# Editing a nanobody against a GIY-YIG domain-containing protein

The target was a GIY-YIG domain-containing protein from Gammaproteobacteria: MKEYLMPIKLAPGVRDNNYFVYVLENPFNNTIFYIGYTGNLKDRFRSHVRKTPSSIEGKARATLIMSIHRAGEEITMTAVKSYSYRGLAMKFESTMIYEAYDRNEPLLNAPSKHLQSNLEWHLNSIPS

The starting binder was this nanobody, numbered sequentially along its chain: EVQLVESGGGLVQAGGSLRLSCVASGITFSNGAMAWYRQPPGNERDWVATIFFSITIYADSVKGRFTVSRDNAKNTLYLQMNSLEPEDTATYYCWDFRSEIWGQGTLVTVSS

Folding the sequences together gives this model.
């Protein structure tokens, strides 16, 4: 991963030194697959692209990210809101995650019963 | 070349409604994140709402009164504004997260 080529974007008005709520996007279908929060976007991006978490949903995310990279593209991280306080970022993140799952968005945030089918939906967007 | 064009602004009395449109060319909206911002006279540009795929998030000041939608077949993003107040007076801009471009804006004036 080249540092200056990290596709990390800030929505207008988002400040660098706040707690951030962000989304990860699949470049092949332009959909989000993960919603998170962090105090440091660069460190969090590196963690997403370099580590395979032990959880089922973390392994699913790592599988998707590696498949996108193998196909010659990168995930995009976009910070969509920032807050001075961590608790507010956590609340906003939780609201977004809940609403996304309620609407059957193909997220890989949780070990839901749709985890494998959401992963497959994303993988099907990647050129063979 | 990517271009966003807002329309639908105008003069409206408090309590009224307007629907703004943002038409894109040079890109396809489908599923990609887009947002509405507004710039009140003499002030900075403020976030209004964002749409991802099928979820929408709103600034507290407009929640319950404004609704974002899009029509991918027409490459158009909409902002339905109801129960308008004088403090909603602003130039409204759409913004595309992928291309990071702005439209030229459309002026909304809400009179007392």
């Amino acid at each position: 991963m080249k540092e200056y080529l990290m596709p990390i974007k800030l929505a207008p008005g988002v400040r660098d030194n706040n707690y951030f709520v962000y989304v990860l996007e699949n470049p092949f279908n332009n959909t989000i697959f993960y919603i998170g929060y962090t105090g440091n976007l660069k460190d969090r991006f590196r963690s997403h692209v370099r580590k395979t978490p032990s959880s089922i949903e973390g392994k699913a995310r790592a599988t998707l990210i590696m498949s996108i990279h193998r196909a010659g593209e990168e995930i995009t991280m976009t910070a969509v809101k920032s807050y001075s306080y961590r608790g507010l970022a956590m609340k906003f993140e939780s609201t977004m995650i809940y609403e996304a799952y309620d609407r059957n968005e193909p997220l890989l945030n949780a070990p839901s019963k749709h985890l494998q089918s959401n992963l497959e939906w994303h993988l099907n967007s990647i050129p063979s | 070349e990517v271009q966003l064009v807002e329309s639908g602004g105008g003069l409206v009395q408090a309590g009224g409604s307007l629907r703004l449109s943002c038409v894109a060319s040079g890109i396809t909206f489908s599923n990609g994140a887009m947002a509405w911002y507004r710039q009140p006279p003499g002030n900075e540009r403020d976030w209004v709402a964002t749409i991802f795929f099928s979820i929408t998030i709103y600034a507290d000041s407009v929640k319950g009164r404004f609704t974002v939608s899009r029509d991918n077949a027409k490459n158009t993003l909409y902002l339905q504004m109801n129960s308008l107040e004088p403090e909603d007076t602003a130039t409204y801009y759409c913004w595309d997260f992928r291309s990071e471009i702005w439209g030229q804006g459309t002026l909304v004036t809400v009179s007392s």

All structures and outcomes below were computed predictions, untested by experiment.

## 1. T56Y

The binder's Thr56, in CDR2, only grazed the target's Glu99. The edit T56Y was predicted to weaken affinity, and the starting design remained the running best. Tyrosine brushed the target's Glu99 and Arg103, apparently adding bulk without finding a surface to rest on.

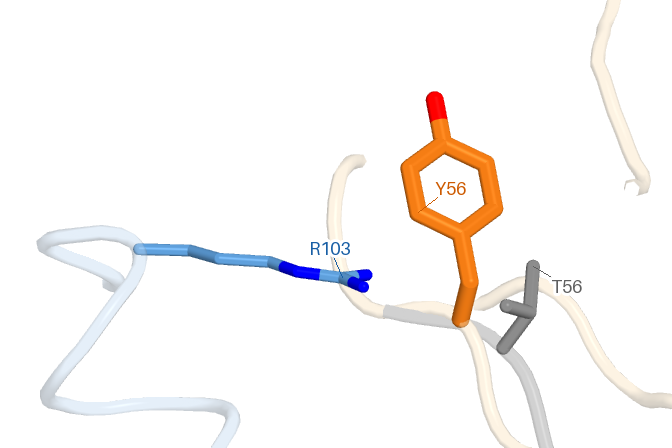
T56Y is shown near the target's Arg103, with the old side chain gray, the new one orange and target residues blue. In every panel, a dashed line is a polar contact in that particular model; the discussion ignores those that don't recur across predictions.

## 2. I57F/F97Y

Ile57 in CDR2 lay against the target's helical Phe92 and Met96. Phe97 in CDR3 touched the target's Ala11 and Thr78, and its backbone hydrogen-bonded to Lys9. I57F/F97Y brought a large predicted affinity loss and was dropped. No reliable binding arrangement emerged. Either enlargement might have crowded a close fit, but their effects could not be separated.

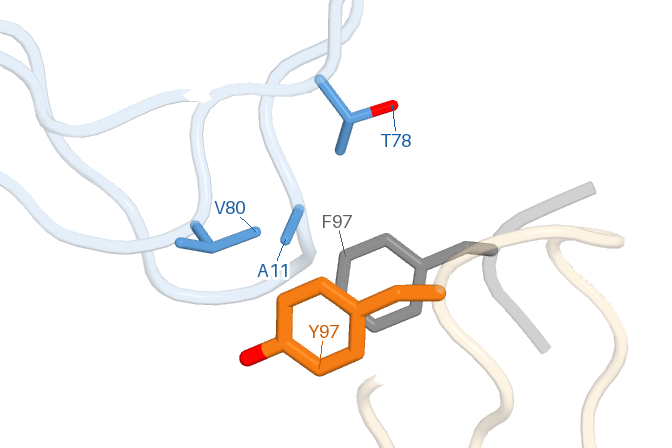
F97Y is shown with the target's Ala11, Thr78 and Val80.

## 3. I55W

Ile55 in CDR2 rested on the target's Ala100. Following I55W, the binder was expected to bind more tightly, and it became the running best.

Tryptophan kept that contact and reached the target's Ile32, Ile35, Met96, Arg103 and Glu105. Its broad ring probably covered nonpolar surface, including the stems of charged side chains, that isoleucine had left exposed. Elsewhere, the binder's Lys63 gained a salt bridge to the target's Glu99, while the binder's Asn31 lost a hydrogen bond.

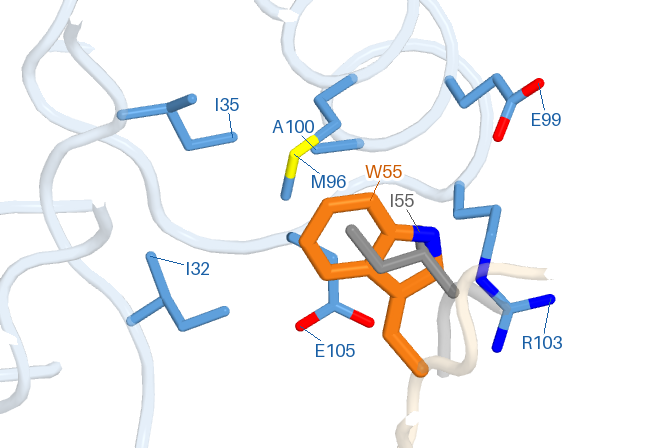
I55W is shown among the target's Ile32, Ile35, Met96, Ala100, Arg103 and Glu105.

## 4. G32H/S54W

Gly32 in CDR1 had no persistent target contact. Ser54 in CDR2 hydrogen-bonded to the target's Glu105 and, through its own backbone, to Arg103. G32H/S54W left predicted affinity about as it was and was not kept.

His32 also found no steady partner, whereas Trp54 hydrogen-bonded to the target's Glu99 and lay against Ala100, Arg103 and Glu105. The binder shifted, and its framework Tyr37 and Trp47 left the target's Pro12 and Lys81. Gains and losses may have cancelled.

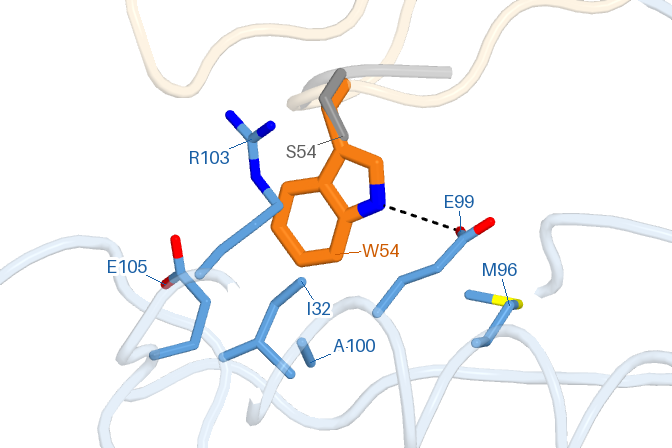
S54W is shown near the target's Glu99, Ala100, Arg103 and Glu105, with the old binder laid onto the new pose.

## 5. A33G/F97M

Ala33 in CDR1 skimmed the target's Glu25, and Phe97 rested on the target's Ala11 and Thr78. A33G/F97M gave a predicted loss of affinity and was discarded.

Methionine kept both partners, but glycine had none, and the binder moved, separating its Trp55 from the target's Ile32. Both edits added flexibility, so either could have loosened the fit.

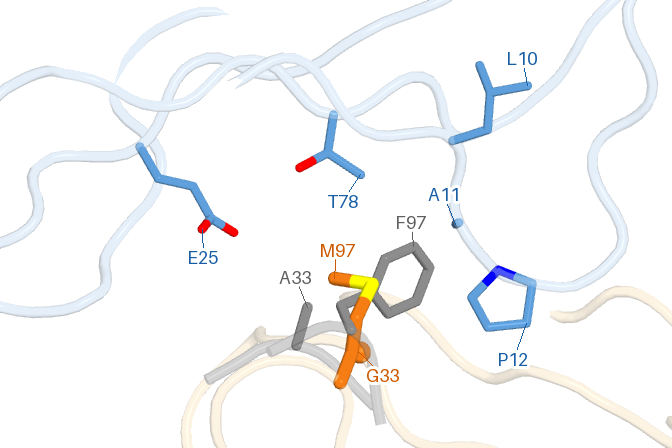
F97M and A33G are shown with the target's Ala11, Pro12, Glu25 and Thr78.

## 6. T56Y

With Trp55 in place, the binder's Thr56 made no lasting target contact. Following T56Y, the binder was expected to bind less tightly, so threonine stayed.

Tyrosine now lay against the target's Arg103, but the binder's Phe52 traded the target's Val23 and Val80 for Met96. As in step 1, the ring seemed to offer too little to justify its bulk.

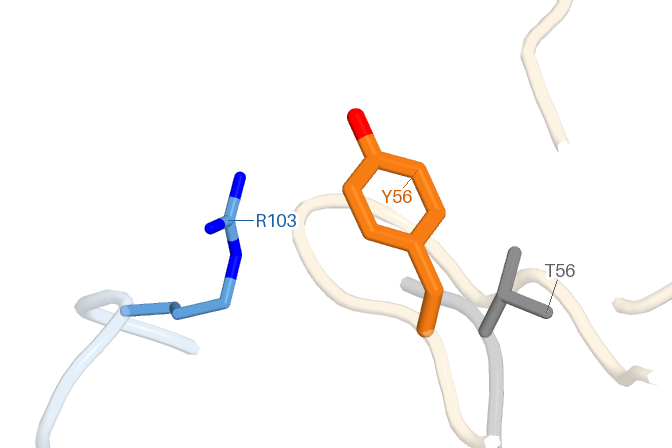
T56Y is shown beside the target's Arg103.

## 7. F52H

Phe52 in CDR2 sat against the target's Val23, Ile32 and Val80. F52H was predicted to weaken affinity sharply and was rejected. The model could not place the binder with confidence. Histidine's smaller, more polar ring was probably a poor partner for this hydrocarbon patch.

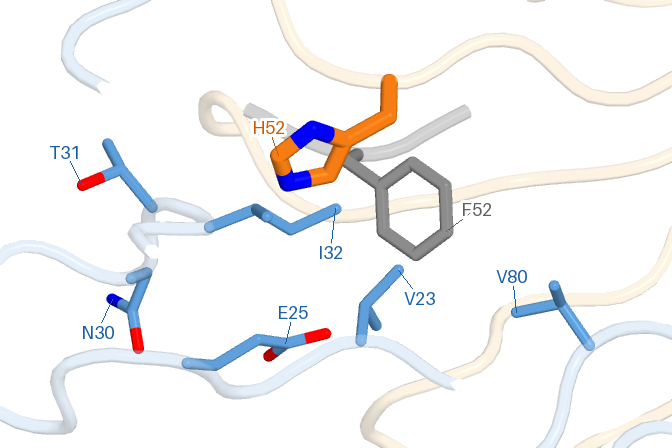
F52H is shown with target residues including Val23, Ile32 and Val80.

## 8. W55V

The binder's Trp55 spanned the target's Ile32, Ile35, Met96, Ala100, Arg103 and Glu105. W55V caused a large loss in modelled affinity, and tryptophan was retained.

Valine reached only the target's Glu99 and Ala100, the binder shifted, and its Lys63 salt bridge disappeared. Together with step 3, this suggested that the site needed breadth as well as hydrophobicity.

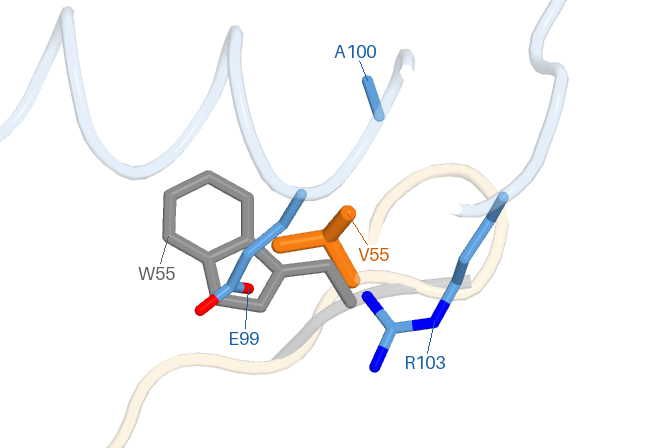
W55V is shown with the target's Glu99, Ala100 and Arg103, with the old binder laid onto the new pose.

## 9. S54T

The binder's Ser54 hydrogen-bonded to Arg103 and Glu105, where a target helix gave way to a loop. Following S54T, tighter binding was predicted, and the edit joined the running best.

Threonine hydrogen-bonded to the backbone of both target residues, kept a bond to the Glu105 side chain and pressed against Arg103. The binder's Phe53 also gained a backbone hydrogen bond to Glu105. The added methyl group plausibly supplied packing and steadied the hydroxyl, although Trp55 lost touch with the target's Ile32 and Ile35.

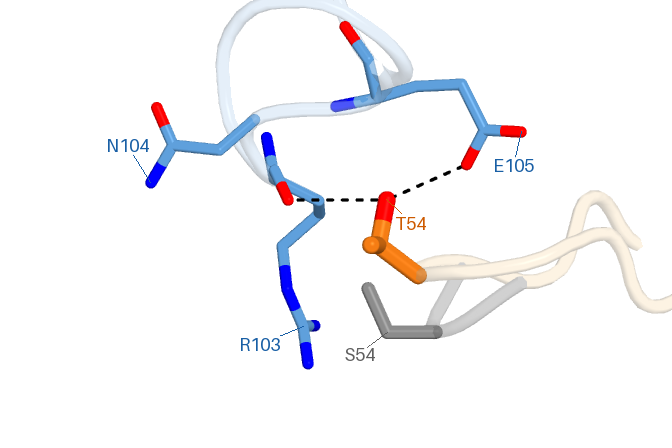
S54T is shown with the target's Arg103, Asn104 and Glu105, with the old binder laid onto the new pose.

## 10. F52V/T56Y

The binder's Phe52 now contacted the target's Val23, Ile32 and Met96, while Thr56 grazed the target's Glu99. F52V/T56Y was predicted to weaken affinity greatly and was set aside.

Val52 touched only the target's Val80, and Tyr56 had no steady partner. The binder shifted, losing the hydrogen bond from its Tyr37 to the backbone of the target's Pro12. Valine was probably too small to replace the ring, but T56Y had been unfavorable alone and may have shared the cost.

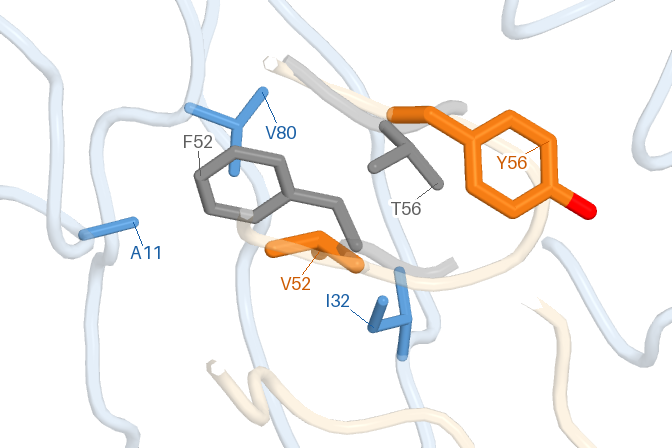
F52V and T56Y are shown with the target's Ala11, Ile32 and Val80, with the old binder laid onto the new pose.

## 11. G32S

The binder's Gly32 lightly touched the target's Asn30. G32S produced a predicted affinity loss and was not adopted. Serine found no steady partner, and small contacts were gained and lost elsewhere. These did not clearly explain the result, particularly as histidine had been tolerated here alongside S54W.

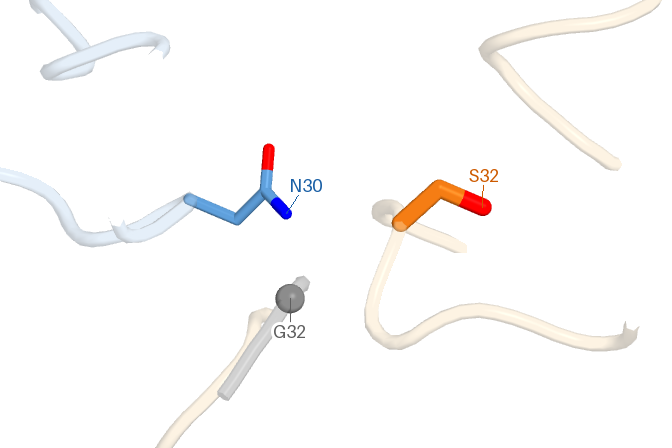
G32S is shown near the target's Asn30.

## 12. A33L/W55D

The binder's Ala33 skimmed the target's Glu25 and Asn30. Trp55 covered the target's Met96, Glu99, Ala100, Arg103 and Glu105, also hydrogen-bonding to the last. Following A33L/W55D, the binder was expected to bind less tightly, and neither edit was kept.

It docked differently, with Leu33 on the target's Ala11, and Asp55 touching Phe92 and forming a salt bridge with Lys81. A small anion probably suited the old, glutamate-flanked site poorly, though leucine may also have driven the move.

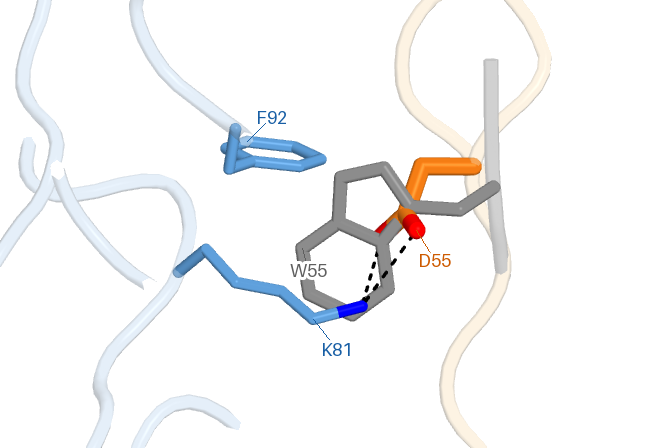
W55D is shown with the target's Lys81 and Phe92, with the old binder laid onto the new pose.

## 13. R98K

Arg98 in CDR3 lay against the target's Asn30 and hydrogen-bonded to it, while its backbone bonded to the target's Lys9. R98K was predicted to weaken affinity, so arginine stayed.

Lysine lost these interactions and merely brushed Lys9. Since charge was preserved, the likely difference was arginine's reach and its flat guanidinium group, which can both pack and donate hydrogen bonds.

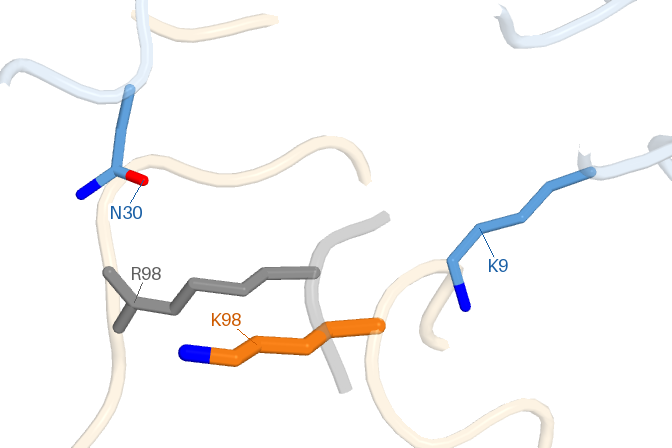
R98K is shown with the target's Lys9 and Asn30.

## 14. F52Y/T56S

The binder's Phe52 rested on the target's Val23, Ile32 and Met96, and Thr56 made glancing contact with the target's Glu99. F52Y/T56S gave a predicted affinity gain, and both edits entered the running best.

Tyrosine kept Ile32 and Met96 but left Val23, while serine still only grazed Glu99. The binder's Phe53 and Trp55 lost hydrogen bonds to the target's Glu105. The contacts did not explain the gain, and this step alone could not assign it to either edit.

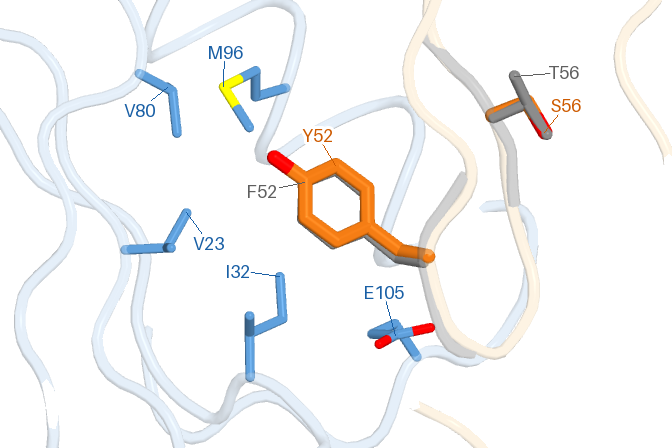
F52Y and T56S are shown with the target's Val23, Ile32, Val80, Met96 and Glu105.

## 15. Y52F

The binder's Tyr52 lay against the target's Ile32 and Met96. Following Y52F, which left Ser56 in place, weaker binding was predicted, and tyrosine was retained.

Phenylalanine regained the target's Val23, but the binder's Trp47 lost its packing against the target's Phe92, as did Thr54 against Glu105. The comparison isolated a benefit from tyrosine's hydroxyl group. With no hydrogen bond to the target evident, it may have acted by adjusting how the ring and its neighbors sat.

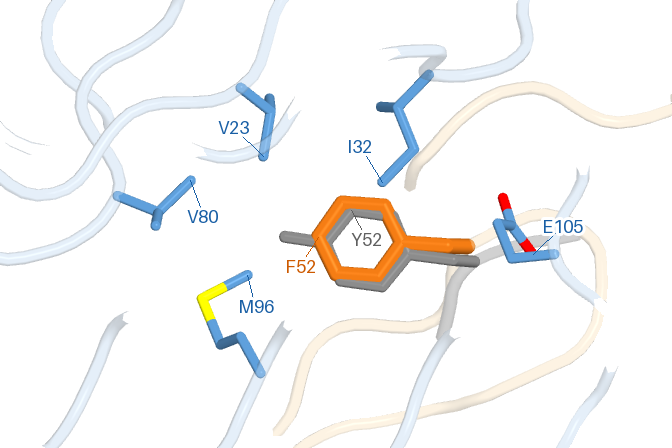
Y52F is shown with the target's Val23, Ile32, Val80, Met96 and Glu105.

## 16. F97I/E100D

In CDR3, Phe97 rested on the target's strand residues Thr78 and Val80, and Glu100 formed a salt bridge with the target's Lys9. F97I/E100D was predicted to weaken affinity severely and was dropped.

Ile97 touched Lys9 instead of the strand pair, and Asp100 had no steady partner. Aspartate was probably too short for the salt bridge and isoleucine too compact to replace the ring, but neither was tested alone.

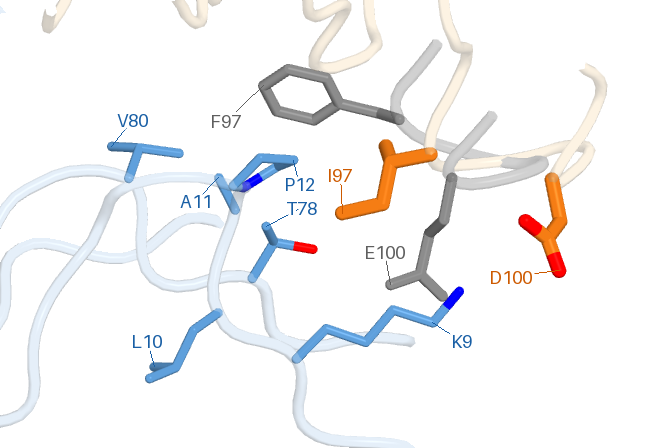
F97I and E100D are shown with target residues including Lys9, Thr78 and Val80.

## The resulting design

The best design came from step 14 and carried F52Y/S54T/I55W/T56S, all in CDR2. It had a confidently modelled interface and was predicted to bind far more tightly than the start.

Its sequence was: EVQLVESGGGLVQAGGSLRLSCVASGITFSNGAMAWYRQPPGNERDWVATIYFTWSIYADSVKGRFTVSRDNAKNTLYLQMNSLEPEDTATYYCWDFRSEIWGQGTLVTVSS

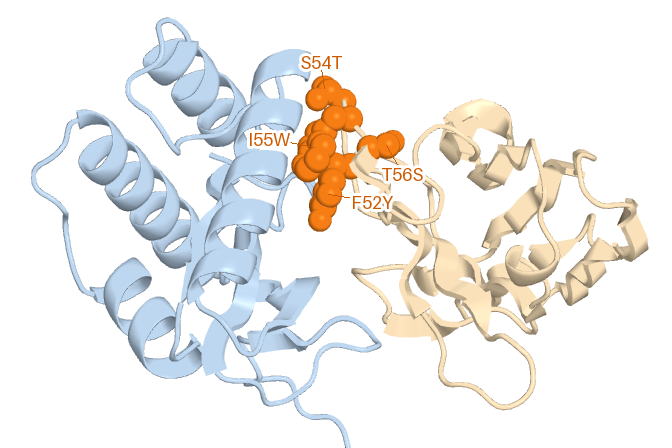
The whole final complex is shown with the target pale blue, the binder pale orange and side chains that differ from the start as orange spheres.

## What this target wanted

The predictions favored a CDR2 that combined large rings with a small hydrogen-bonding residue. Binder position 55 did best with tryptophan, spread over the target's Met96, Ala100 and their charged neighbors. Position 52 preferred tyrosine, then phenylalanine, against the target's Ile32 and Met96. Position 54 favored threonine, bonded to the target's Arg103 and Glu105. Position 56 accepted serine or threonine, with no isolated evidence that serine was better.

In CDR3, the predictions favored keeping Arg98 against the target's Asn30. Phe97 on the target's Thr78 and Val80, Glu100 paired with Lys9, and CDR2's Ile57 on Phe92 and Met96 also seemed worth preserving, although they were changed only in paired edits. The binder's unedited Tyr37, Trp95 and Trp102 gathered around the target's Pro12, and its Glu44 and Lys63 formed salt bridges with the target's Arg15 and Glu99.

The predictions argued against small side chains at binder position 55, histidine or probably valine at 52, tyrosine at 56, serine at 32 and lysine at 98.